# Editing a nanobody against a DUF2849 protein

The target is a DUF2849 domain-containing protein from Enhygromyxa salina.

Target sequence: MKLWIITGSATESGAPIYLQTNNRWTHKLSAGHPIASEAERQSLLDAAKAQQRKVCDPYWIEVRRAELGHLAPVSLREKIRAEGPTISLVSTPFSSTTPASRPAAASA

Starting nanobody, numbered sequentially along the chain: QVQLQESGGGLVQPGGSLRLSCSASGSIASMHSVGWYRQALGKQRELVANISKRGNTNYIDSVKGRFTISRDNAKNMVYLQMNSLKPEDTAVYFCNAFEVPYGGGYSAQDYWGQGTQVTVSS

Folding the sequences together gives this model.
Amino acid sequence: MKLWIITGSATESGAPIYLQTNNRWTHKLSAGHPIASEAERQSLLDAAKAQQRKVCDPYWIEVRRAELGHLAPVSLREKIRAEGPTISLVSTPFSSTTPASRPAAASA
Amino acid sequence: QVQLQESGGGLVQPGGSLRLSCSASGSIASMHSVGWYRQALGKQRELVANISKRGNTNYIDSVKGRFTISRDNAKNMVYLQMNSLKPEDTAVYFCNAFEVPYGGGYSAQDYWGQGTQVTVSS
């Protein structure tokens, strides 16, 4: 069974974010909301497109549950995007000063 | 389906420069993002730089100020100018294009080139 997650770039930082329930967003793909229905996928994408203060350029990606049950992206590019190499100082979005280098948000 | 072909790799001394080119068989202007990744021997592939559809550029910290990504949408070309090269920049460099289909109905697609070797040796 195919699963999806809505993702995009955080409007304020450019960092990867993943849709949770109730229009909340997380920087951790593993805490994102897995979607099993194409109808729900489209509805949530449309809702994400209306949240321009929170997310820029939202889209869905395919994910799968790995052997231990955690979610992982199917594509290599999205795996790299979700894991970094990147943002050792600001990879957690606690109010710290945004550095000029938001490099791990590499993929738009 | 878009095919990507990298060129411009080679052997260069530390401090030297190379310009990588990526030729796409289709439009890159409509891509969600285009960019360059690299993979050193025995390491995982990592992002180097990308350009979003809106034109925003991103670079990993280790290449900022030395590398410049650019694109020519009319020619369907993506470039990576690499200056002040260091031995740790030695890797196979891959072009990537990420397509999110307009209108839905199709899955998003990643396109990868086959890579071009860059070797920086003292």
């Amino acid at each position: 069974m195919k699963l999806w997650i809505i993702t995009g770039s955080a409007t304020e930082s450019g960092a990867p974010i993943y849709l949770q329930t109730n229009n909340r967003w997380t920087h951790k793909l593993s805490a994102g909301h897995p979607i099993a229905s194409e109808a729900e996928r489209q509805s949530l994408l449309d809702a994400a497109k209306a949240q321009q203060r929170k997310v820029c350029d939202p889209y869905w990606i395919e994910v799968r549950r790995a052997e231990l049950g955690h979610l992982a992206p199917v594509s290599l590019r999205e795996k790299i995007r979700a894991e970094g190499p990147t943002i050792s100082l600001v990879s957690t979005p606690f109010s710290s000063t945004t550095p000029a280098s938001r490099p791990a948000a590499a993929s738009a | 389906q878009v095919q990507l072909q990298e060129s411009g790799g080679g052997l260069v001394q530390p401090g030297g420069s190379l310009r990588l080119s990526c030729s796409a068989s289709g439009s890159i202007a409509s891509m969600h993002s285009v960019g360059w990744y690299r993979q050193a021997l025995g390491k995982q592939r990592e992002l180097v730089a990308n350009i979003s559809k809106r034109g925003n550029t991103n670079y990993i910290d280790s290449v900022k100020g030395r590398f410049t990504i650019s694109r020519d949408n009319a020619k369907n070309m993506v470039y990576l100018q690499m200056n002040s090269l260091k031995p740790e920049d030695t890797a196979v460099y891959f072009c990537n294009a990420f397509e999110v289909p307009y209108g839905g109905g199709y899955s998003a697609q990643d396109y990868w080139g086959q890579g071009t070797q860059v070797t920086v040796s003292s």

Every structure and binding effect described here is computed, and none is measured.

## The CDR3 loop

The first variant changes binder phenylalanine 98 to leucine and proline 101 to tyrosine. Phe98 packs against the target's Tyr59 and Arg77, while Pro101 has no steady partner. Relative to the starting design, predicted affinity falls sharply, and no reliable pose emerges. Leucine lacks the flat face that suits a tyrosine ring and an arginine, though losing the proline could also unsettle the loop. The starting design remains the incumbent.

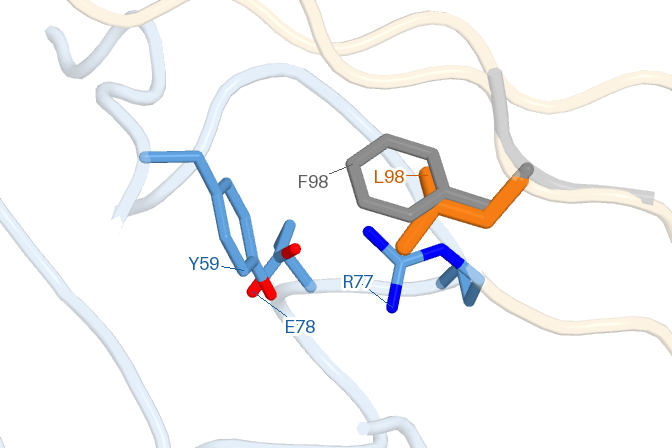
Phenylalanine 98 to leucine, laid onto the earlier pose, with the old side chain gray, the new one orange, and target Tyr59, Arg77 and Glu78 blue. These views use one predicted model apiece and draw its polar contacts as dashes; only those that persist from model to model count as bonds in the text.

Next come glycine 105 to glutamate and alanine 108 to proline. Binder Gly105 makes no lasting contact, and Ala108 only grazes the target's Trp60. Provided both edits are present, the binder's hold is expected to tighten. Pro108 now packs against Trp60, and binder Gly103 gains a backbone hydrogen bond to target Lys49, while Glu105 finds no regular partner. Proline plausibly stiffens the loop and offers its ring to the indole, but neither edit is tested alone. Both pass into the new incumbent.

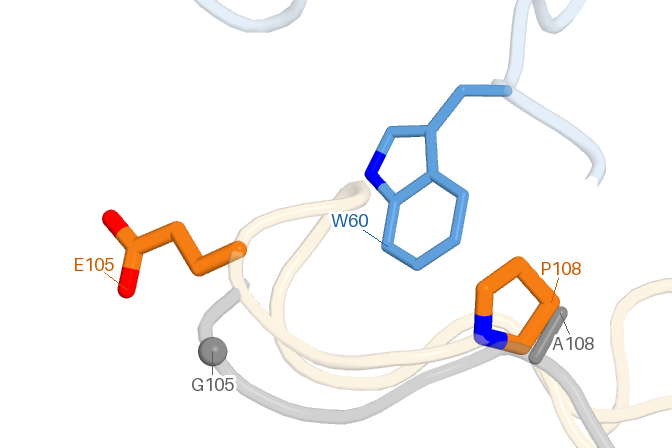
Alanine 108 to proline and glycine 105 to glutamate, shown with target Trp60.

Serine 52 to aspartate, in CDR2, is paired with proline 108 to alanine. Ser52 has no stable contact, and Pro108 rests on the target's Trp60. With these edits, the modelled binder holds the target far less firmly than the incumbent does, and its placement is uncertain. Weaker packing on Trp60 may contribute, but the starting design manages with alanine here, so the new charge is also suspect. Both edits are dropped.

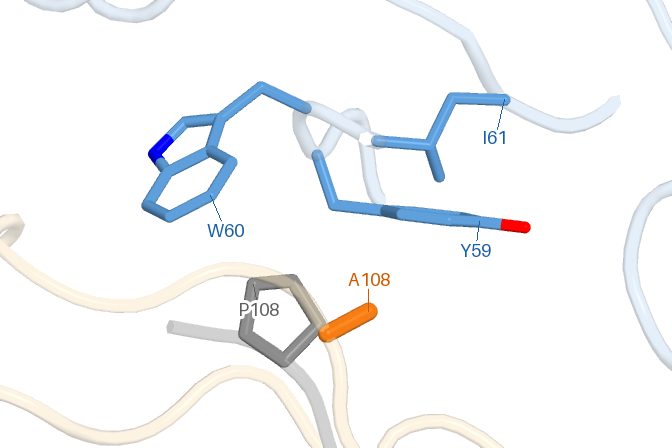
Proline 108 to alanine beside target Tyr59, Trp60 and Ile61.

Serine 107 to glutamate and proline 108 to valine alter neighbours at the target's Trp60, which the serine brushes and the proline packs against. This variant's predicted binding is much weaker than the incumbent's, with no dependable pose. Valine is nonpolar but cannot restrain the backbone as proline does, which may matter, although the glutamate's share is unresolved. The incumbent stands.

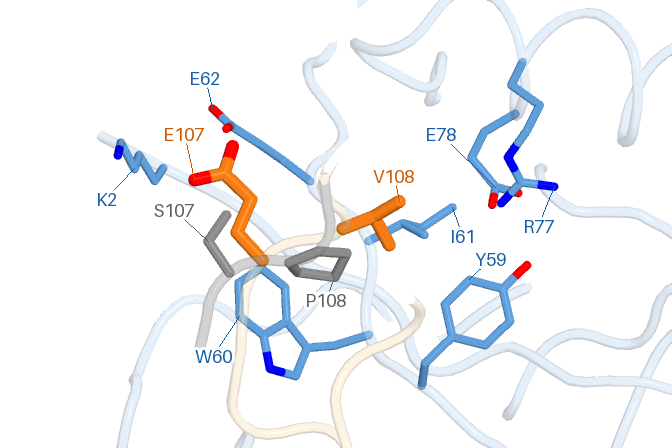
Proline 108 to valine and serine 107 to glutamate, laid onto the earlier pose near target Tyr59, Trp60 and Glu62.

## Around the target's Arg77 and Tyr59

Glycine 103 to threonine comes with aspartate 110 to glutamate. The Gly103 backbone hydrogen bonds to target Lys49, and Asp110 packs against target Arg77 and forms a salt bridge with it. In this variant the computed interaction is greatly weakened, and the binder has no settled position. Glutamate keeps the charge but may overreach the arginine, and branched threonine may resist a turn that glycine allows. Neither is kept.

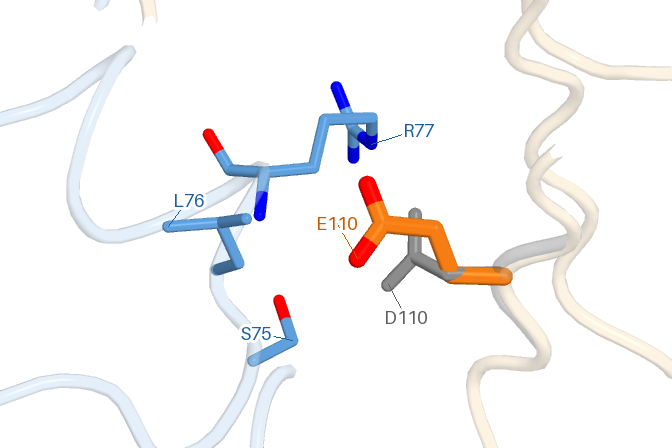
Aspartate 110 to glutamate, overlaid on the earlier pose with target Ser75, Leu76 and Arg77.

The next edits are asparagine 58 to aspartate and phenylalanine 98 to leucine. Asn58 skims Ala104 and Ala105 in the target's tail, and Phe98 lies against target Tyr59 and Arg77. With this pair, the prediction is that affinity will drop steeply, and no pose is trustworthy. Leucine 98 has now fared badly with two different companions, which points toward the missing ring without clearing the aspartate. The incumbent is unchanged.

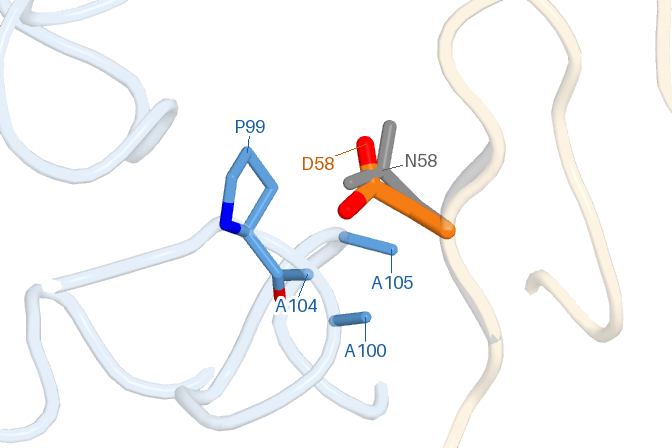
Asparagine 58 to aspartate, overlaid on the earlier pose near target Pro99, Ala100, Ala104 and Ala105.

Histidine 32 to phenylalanine, in CDR1, accompanies aspartate 110 to tryptophan. His32 packs against the target's Asp57 and Tyr59 and hydrogen bonds to the Asp57 backbone, while Asp110 pairs with target Arg77. Predicted affinity decreases markedly against the incumbent, leaving the arrangement in doubt. Phenylalanine cannot make histidine's hydrogen bond and tryptophan cannot make a salt bridge, so either loss could be responsible. Both are discarded.

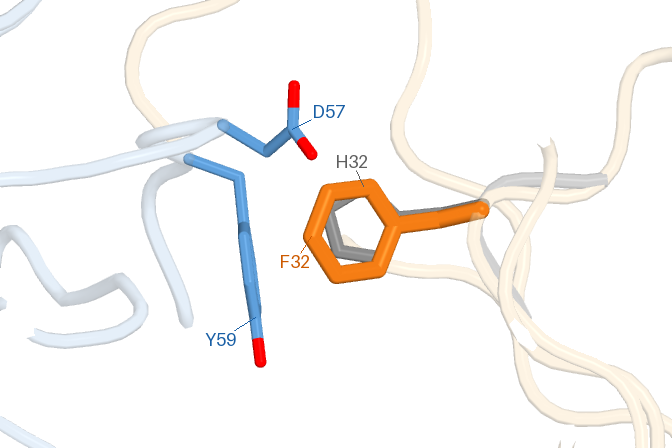
Histidine 32 to phenylalanine, placed on the earlier pose beside target Asp57 and Tyr59.

Phenylalanine 98 to methionine and serine 107 to isoleucine replace the ring against target Tyr59 and Arg77 and a light touch on target Trp60. Given both, the modelled grip loosens considerably, and the pose is unreliable. Methionine has roughly the volume of phenylalanine, so nonpolar bulk may be no substitute for a rigid ring, though the isoleucine could also be at fault. The incumbent stays.

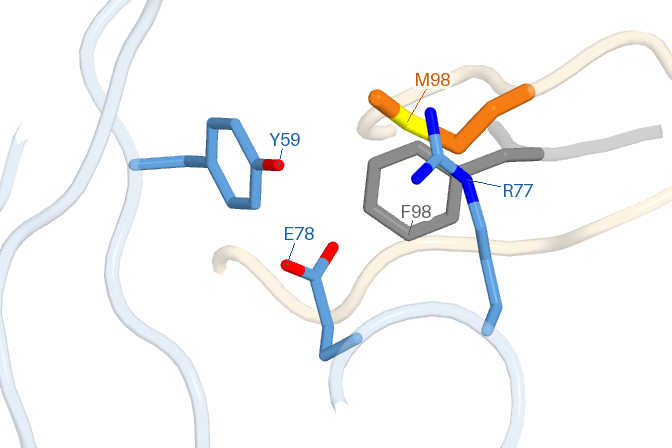
Phenylalanine 98 to methionine with target Tyr59, Arg77 and Glu78.

Another variant takes phenylalanine 98 to arginine and glycine 104 to methionine. Phe98 contacts target Tyr59 and Arg77, and Gly104 makes a backbone hydrogen bond to target Trp60. So edited, the binder is predicted to hold on far less firmly, without a convincing pose. Arginine would give up the aromatic ring and put positive charge near Arg77, while a side chain at 104 could crowd the loop's approach. Neither goes forward.

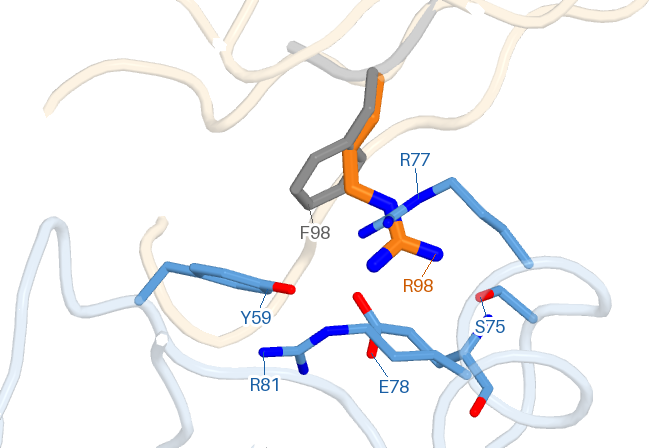
Phenylalanine 98 to arginine, superposed on the earlier pose among target Tyr59, Arg77, Glu78 and Arg81.

## The stem and tip of CDR3

Asparagine 96 to threonine is combined with valine 100 to glutamine. Asn96 just reaches the target's Arg77, and Val100 packs against its Tyr59. Computed binding for this variant is far below the incumbent's, and no pose can be assigned with confidence. A flexible, polar glutamine probably covers the tyrosine less well than compact valine, though the threonine's effect cannot be separated out. Both are set aside.

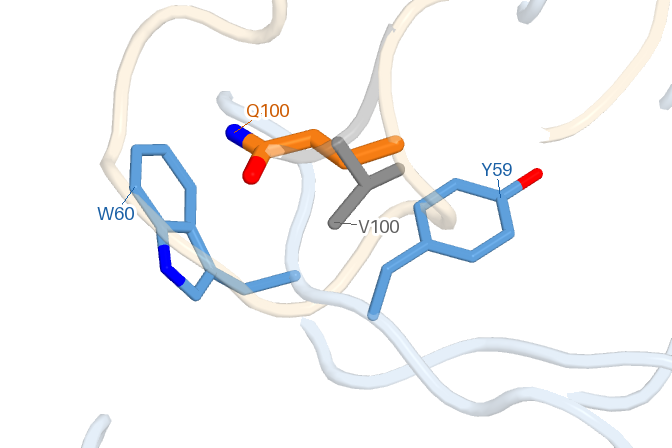
Valine 100 to glutamine, superposed on the earlier pose by target Tyr59 and Trp60.

Asparagine 96 to proline and tyrosine 106 to histidine change binder residues that only graze the target, at Arg77 and Trp60 respectively. The predicted interaction is severely weakened, with no clear binding mode. Such faint contacts do not explain it. Proline might disrupt the strand leading into CDR3, or Tyr106 might help support the loop. The incumbent is retained.

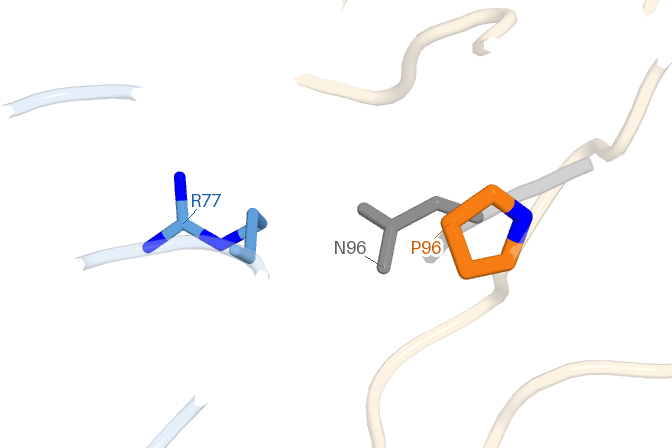
Asparagine 96 to proline, laid onto the earlier pose next to target Arg77.

Glycine 103 to asparagine now joins aspartate 110 to glutamate, at the backbone bond to target Lys49 and the salt bridge to target Arg77. In that event, modelling suggests affinity will fall a long way, and the pose is again uncertain. Asparagine accepts glycine-like backbone angles better than threonine does, which shifts some suspicion toward the longer acid, but any side chain at 103 might be unwelcome. The pair is dropped.

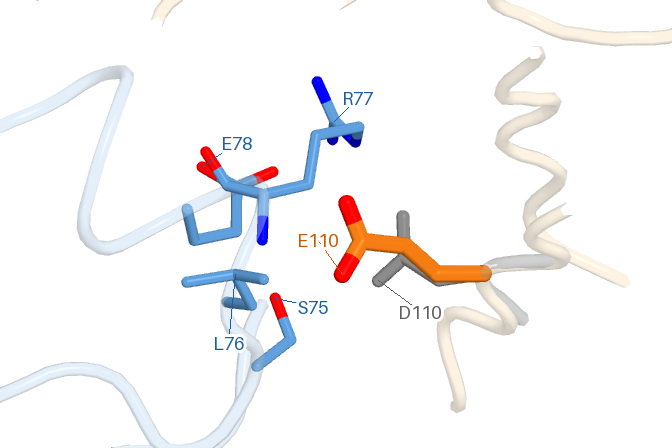
Aspartate 110 to glutamate, laid onto the earlier pose with target Ser75, Leu76, Arg77 and Glu78.

Phenylalanine 98 to alanine and valine 100 to glycine shorten two binder residues that pack against target Tyr59, the first also meeting target Arg77. Predicted affinity drops heavily from the incumbent's, and no credible pose remains. Together the edits remove much of the nonpolar surface covering the tyrosine, which is the likely cause. Neither is kept.

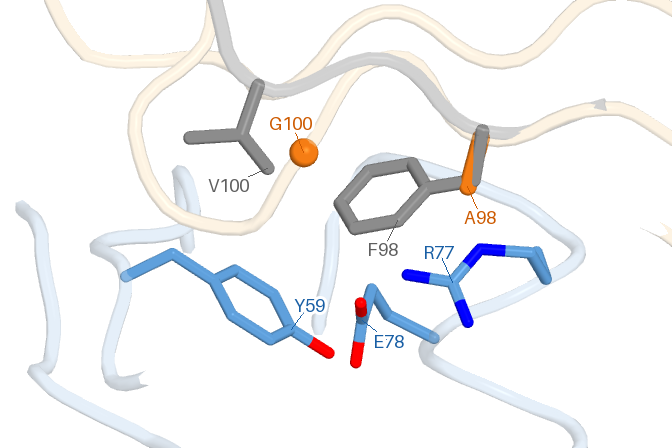
Phenylalanine 98 to alanine and valine 100 to glycine, overlaid on the earlier pose with target Tyr59, Arg77 and Glu78.

Tyrosine 106 to alanine and proline 108 to aspartate both concern the target's Trp60, which Tyr106 brushes and Pro108 leans on. With both in place, the hold is expected to slacken greatly, and the binder cannot be placed reliably. Aspartate would swap a rigid, nonpolar ring for a charge, and trimming the tyrosine may further loosen the loop. The incumbent stands.

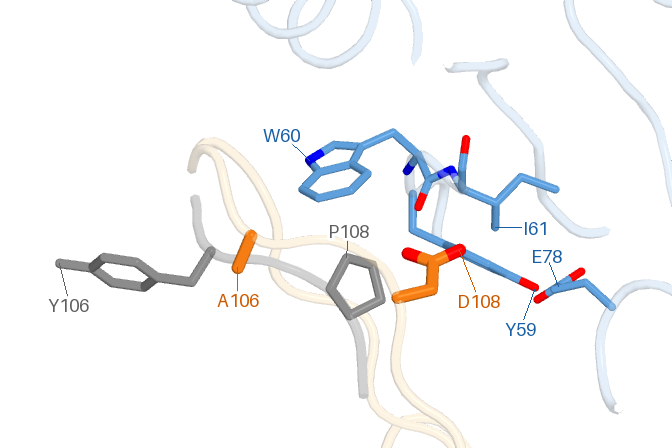
Proline 108 to aspartate and tyrosine 106 to alanine, overlaid on the earlier pose near target Tyr59, Trp60 and Ile61.

Asparagine 96 to tryptophan and tyrosine 106 to valine revisit the marginal contacts with target Arg77 and Trp60. This binder holds the target much less firmly in the prediction, and its pose is doubtful. Again the contacts say little. Every replacement at either position has accompanied a large loss, which hints at roles in shaping CDR3, but none is isolated. Both edits are discarded.

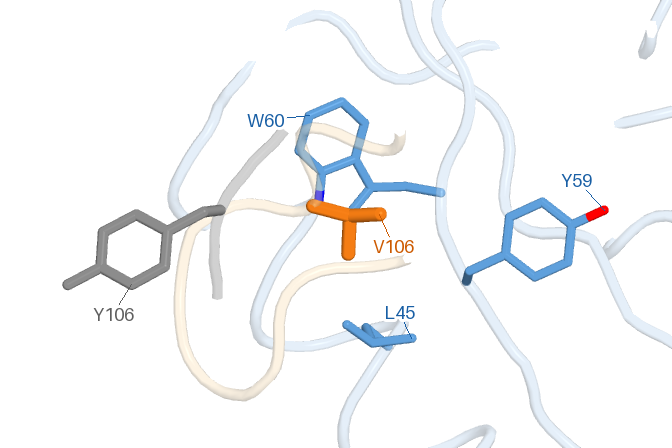
Tyrosine 106 to valine, placed on the earlier pose near target Leu45, Tyr59 and Trp60.

## CDR1, CDR2 and the Trp60 contact

Serine 33 to threonine and serine 107 to asparagine are modest edits to binder residues lightly touching target Arg77 and Trp60, respectively. The variant's modelled binding is much weaker than the incumbent's, with no secure pose. The contacts offer no explanation for so large an effect, and the incumbent remains.

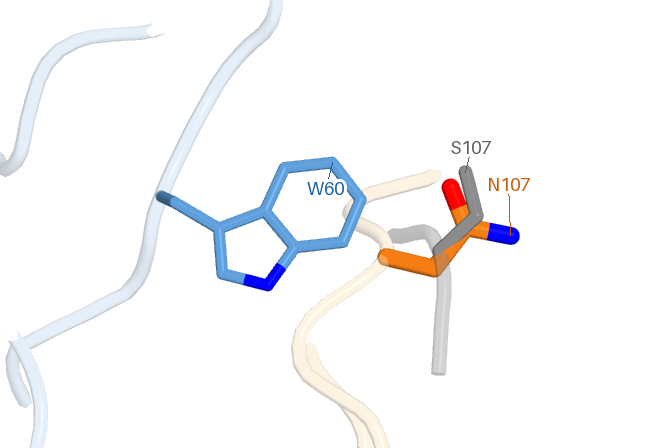
Serine 107 to asparagine, placed on the earlier pose beside target Trp60.

Histidine 32 to phenylalanine returns, with serine 107 to tryptophan. His32 hydrogen bonds to the target's Asp57 backbone and packs against Asp57 and Tyr59, while Ser107 skims target Trp60. The computed interaction is greatly weakened, and the pose is unresolved. Both variants with Phe32 fare badly, suggesting that a polar ring suits this spot beside an aspartate, although tryptophan may also be too bulky at 107. Neither edit survives.

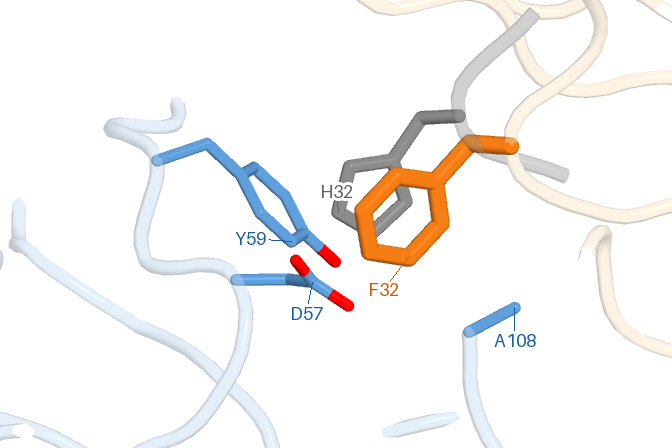
Histidine 32 to phenylalanine with target Asp57, Tyr59 and Ala108.

Asparagine 58 to lysine is paired with serine 107 to glutamate. Asn58 grazes target Ala104 and Ala105, and Ser107 grazes target Trp60. With these two, affinity is predicted to rise over the incumbent's. The pose shifts, with Lys58 hydrogen bonding to the backbone of target Gly14 and Glu107 packing against Trp60, despite the like charge of target Glu62 nearby. The backbone bond of binder Gly103 moves from target Lys49 to Gln42.

Lysine's reach and glutamate's methylenes plausibly turn glancing contacts into useful ones. Glu107 fared badly alongside Val108, so its value may depend on context, and neither edit earns sole credit. Both enter the new incumbent.

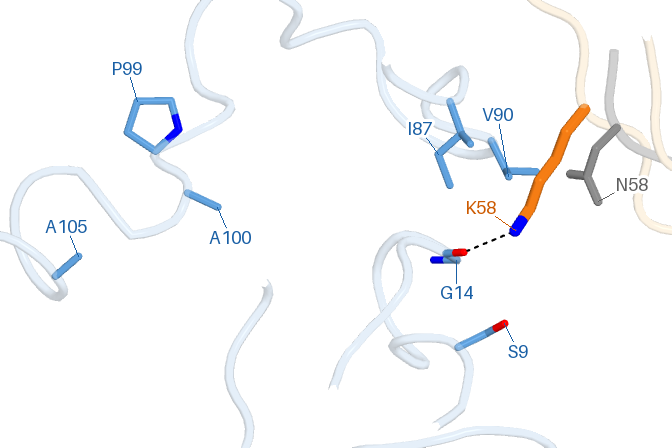
Asparagine 58 to lysine, with target residues including Ser9, Gly14 and Ala105.

Glycine 104 to proline comes with aspartate 110 to glycine. The Gly104 backbone hydrogen bonds to target Trp60, and Asp110 packs and pairs with target Arg77. Predicted affinity falls far below the incumbent's, and no pose is dependable. Proline restricts the backbone and lacks an amide hydrogen, while glycine at 110 abolishes the salt bridge, so either could account for the loss. Both are dropped.

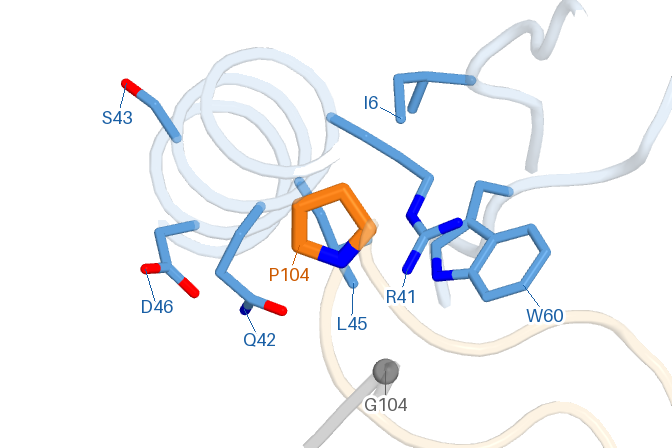
Glycine 104 to proline, laid onto the earlier pose near target Gln42, Leu45 and Trp60.

## The resulting complex

The best design carries asparagine 58 to lysine, glycine 105 to glutamate, serine 107 to glutamate and alanine 108 to proline. It is predicted to bind far better than the start, and its interface is modelled with confidence.

Final sequence: QVQLQESGGGLVQPGGSLRLSCSASGSIASMHSVGWYRQALGKQRELVANISKRGNTKYIDSVKGRFTISRDNAKNMVYLQMNSLKPEDTAVYFCNAFEVPYGGEYEPQDYWGQGTQVTVSS

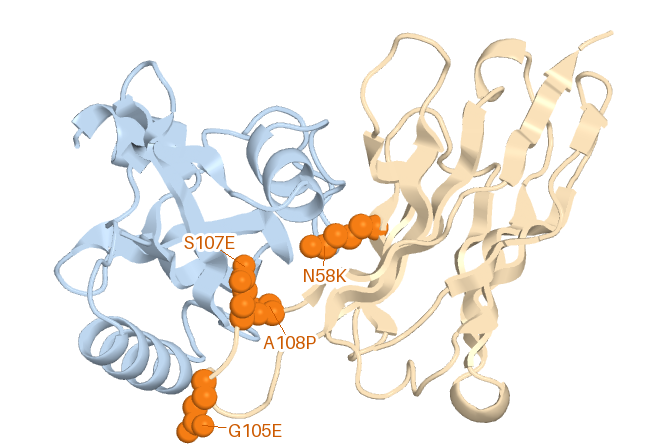
The whole final complex, with the target pale blue, the binder pale orange, and side chains that differ from the start as orange spheres.

## What the target wants

The predictions favor a binder that covers the target's Tyr59, Trp60 and Arg77. That means an aromatic ring at binder position 98 against Tyr59 and Arg77, compact nonpolar Val100 and polar His32 against Tyr59, and short, acidic Asp110 paired with Arg77. At target Trp60 they favor Pro108, with Glu107 alongside in the company of Lys58, which reaches the target's Gly14 backbone. Glycines at binder positions 103 and 104 suit the backbone bonds to target Gln42 and Trp60.

Several binder contacts are never varied, so their preferences are unknown. Arg54 forms a salt bridge with target Asp57, and in the framework Tyr37 meets target Ile80, Arg45 meets Leu76 and Ile80, and Trp112 meets Arg77.

Since edits always come in pairs, each preference is an inference. The predictions argue against removing the ring at 98, lengthening or neutralizing Asp110, adding side chains at 103 or 104, and replacing His32, Val100 or Pro108. They also favor leaving the binder's Asn96 and Tyr106 alone, because a residue with little target contact may still help hold the loop in shape.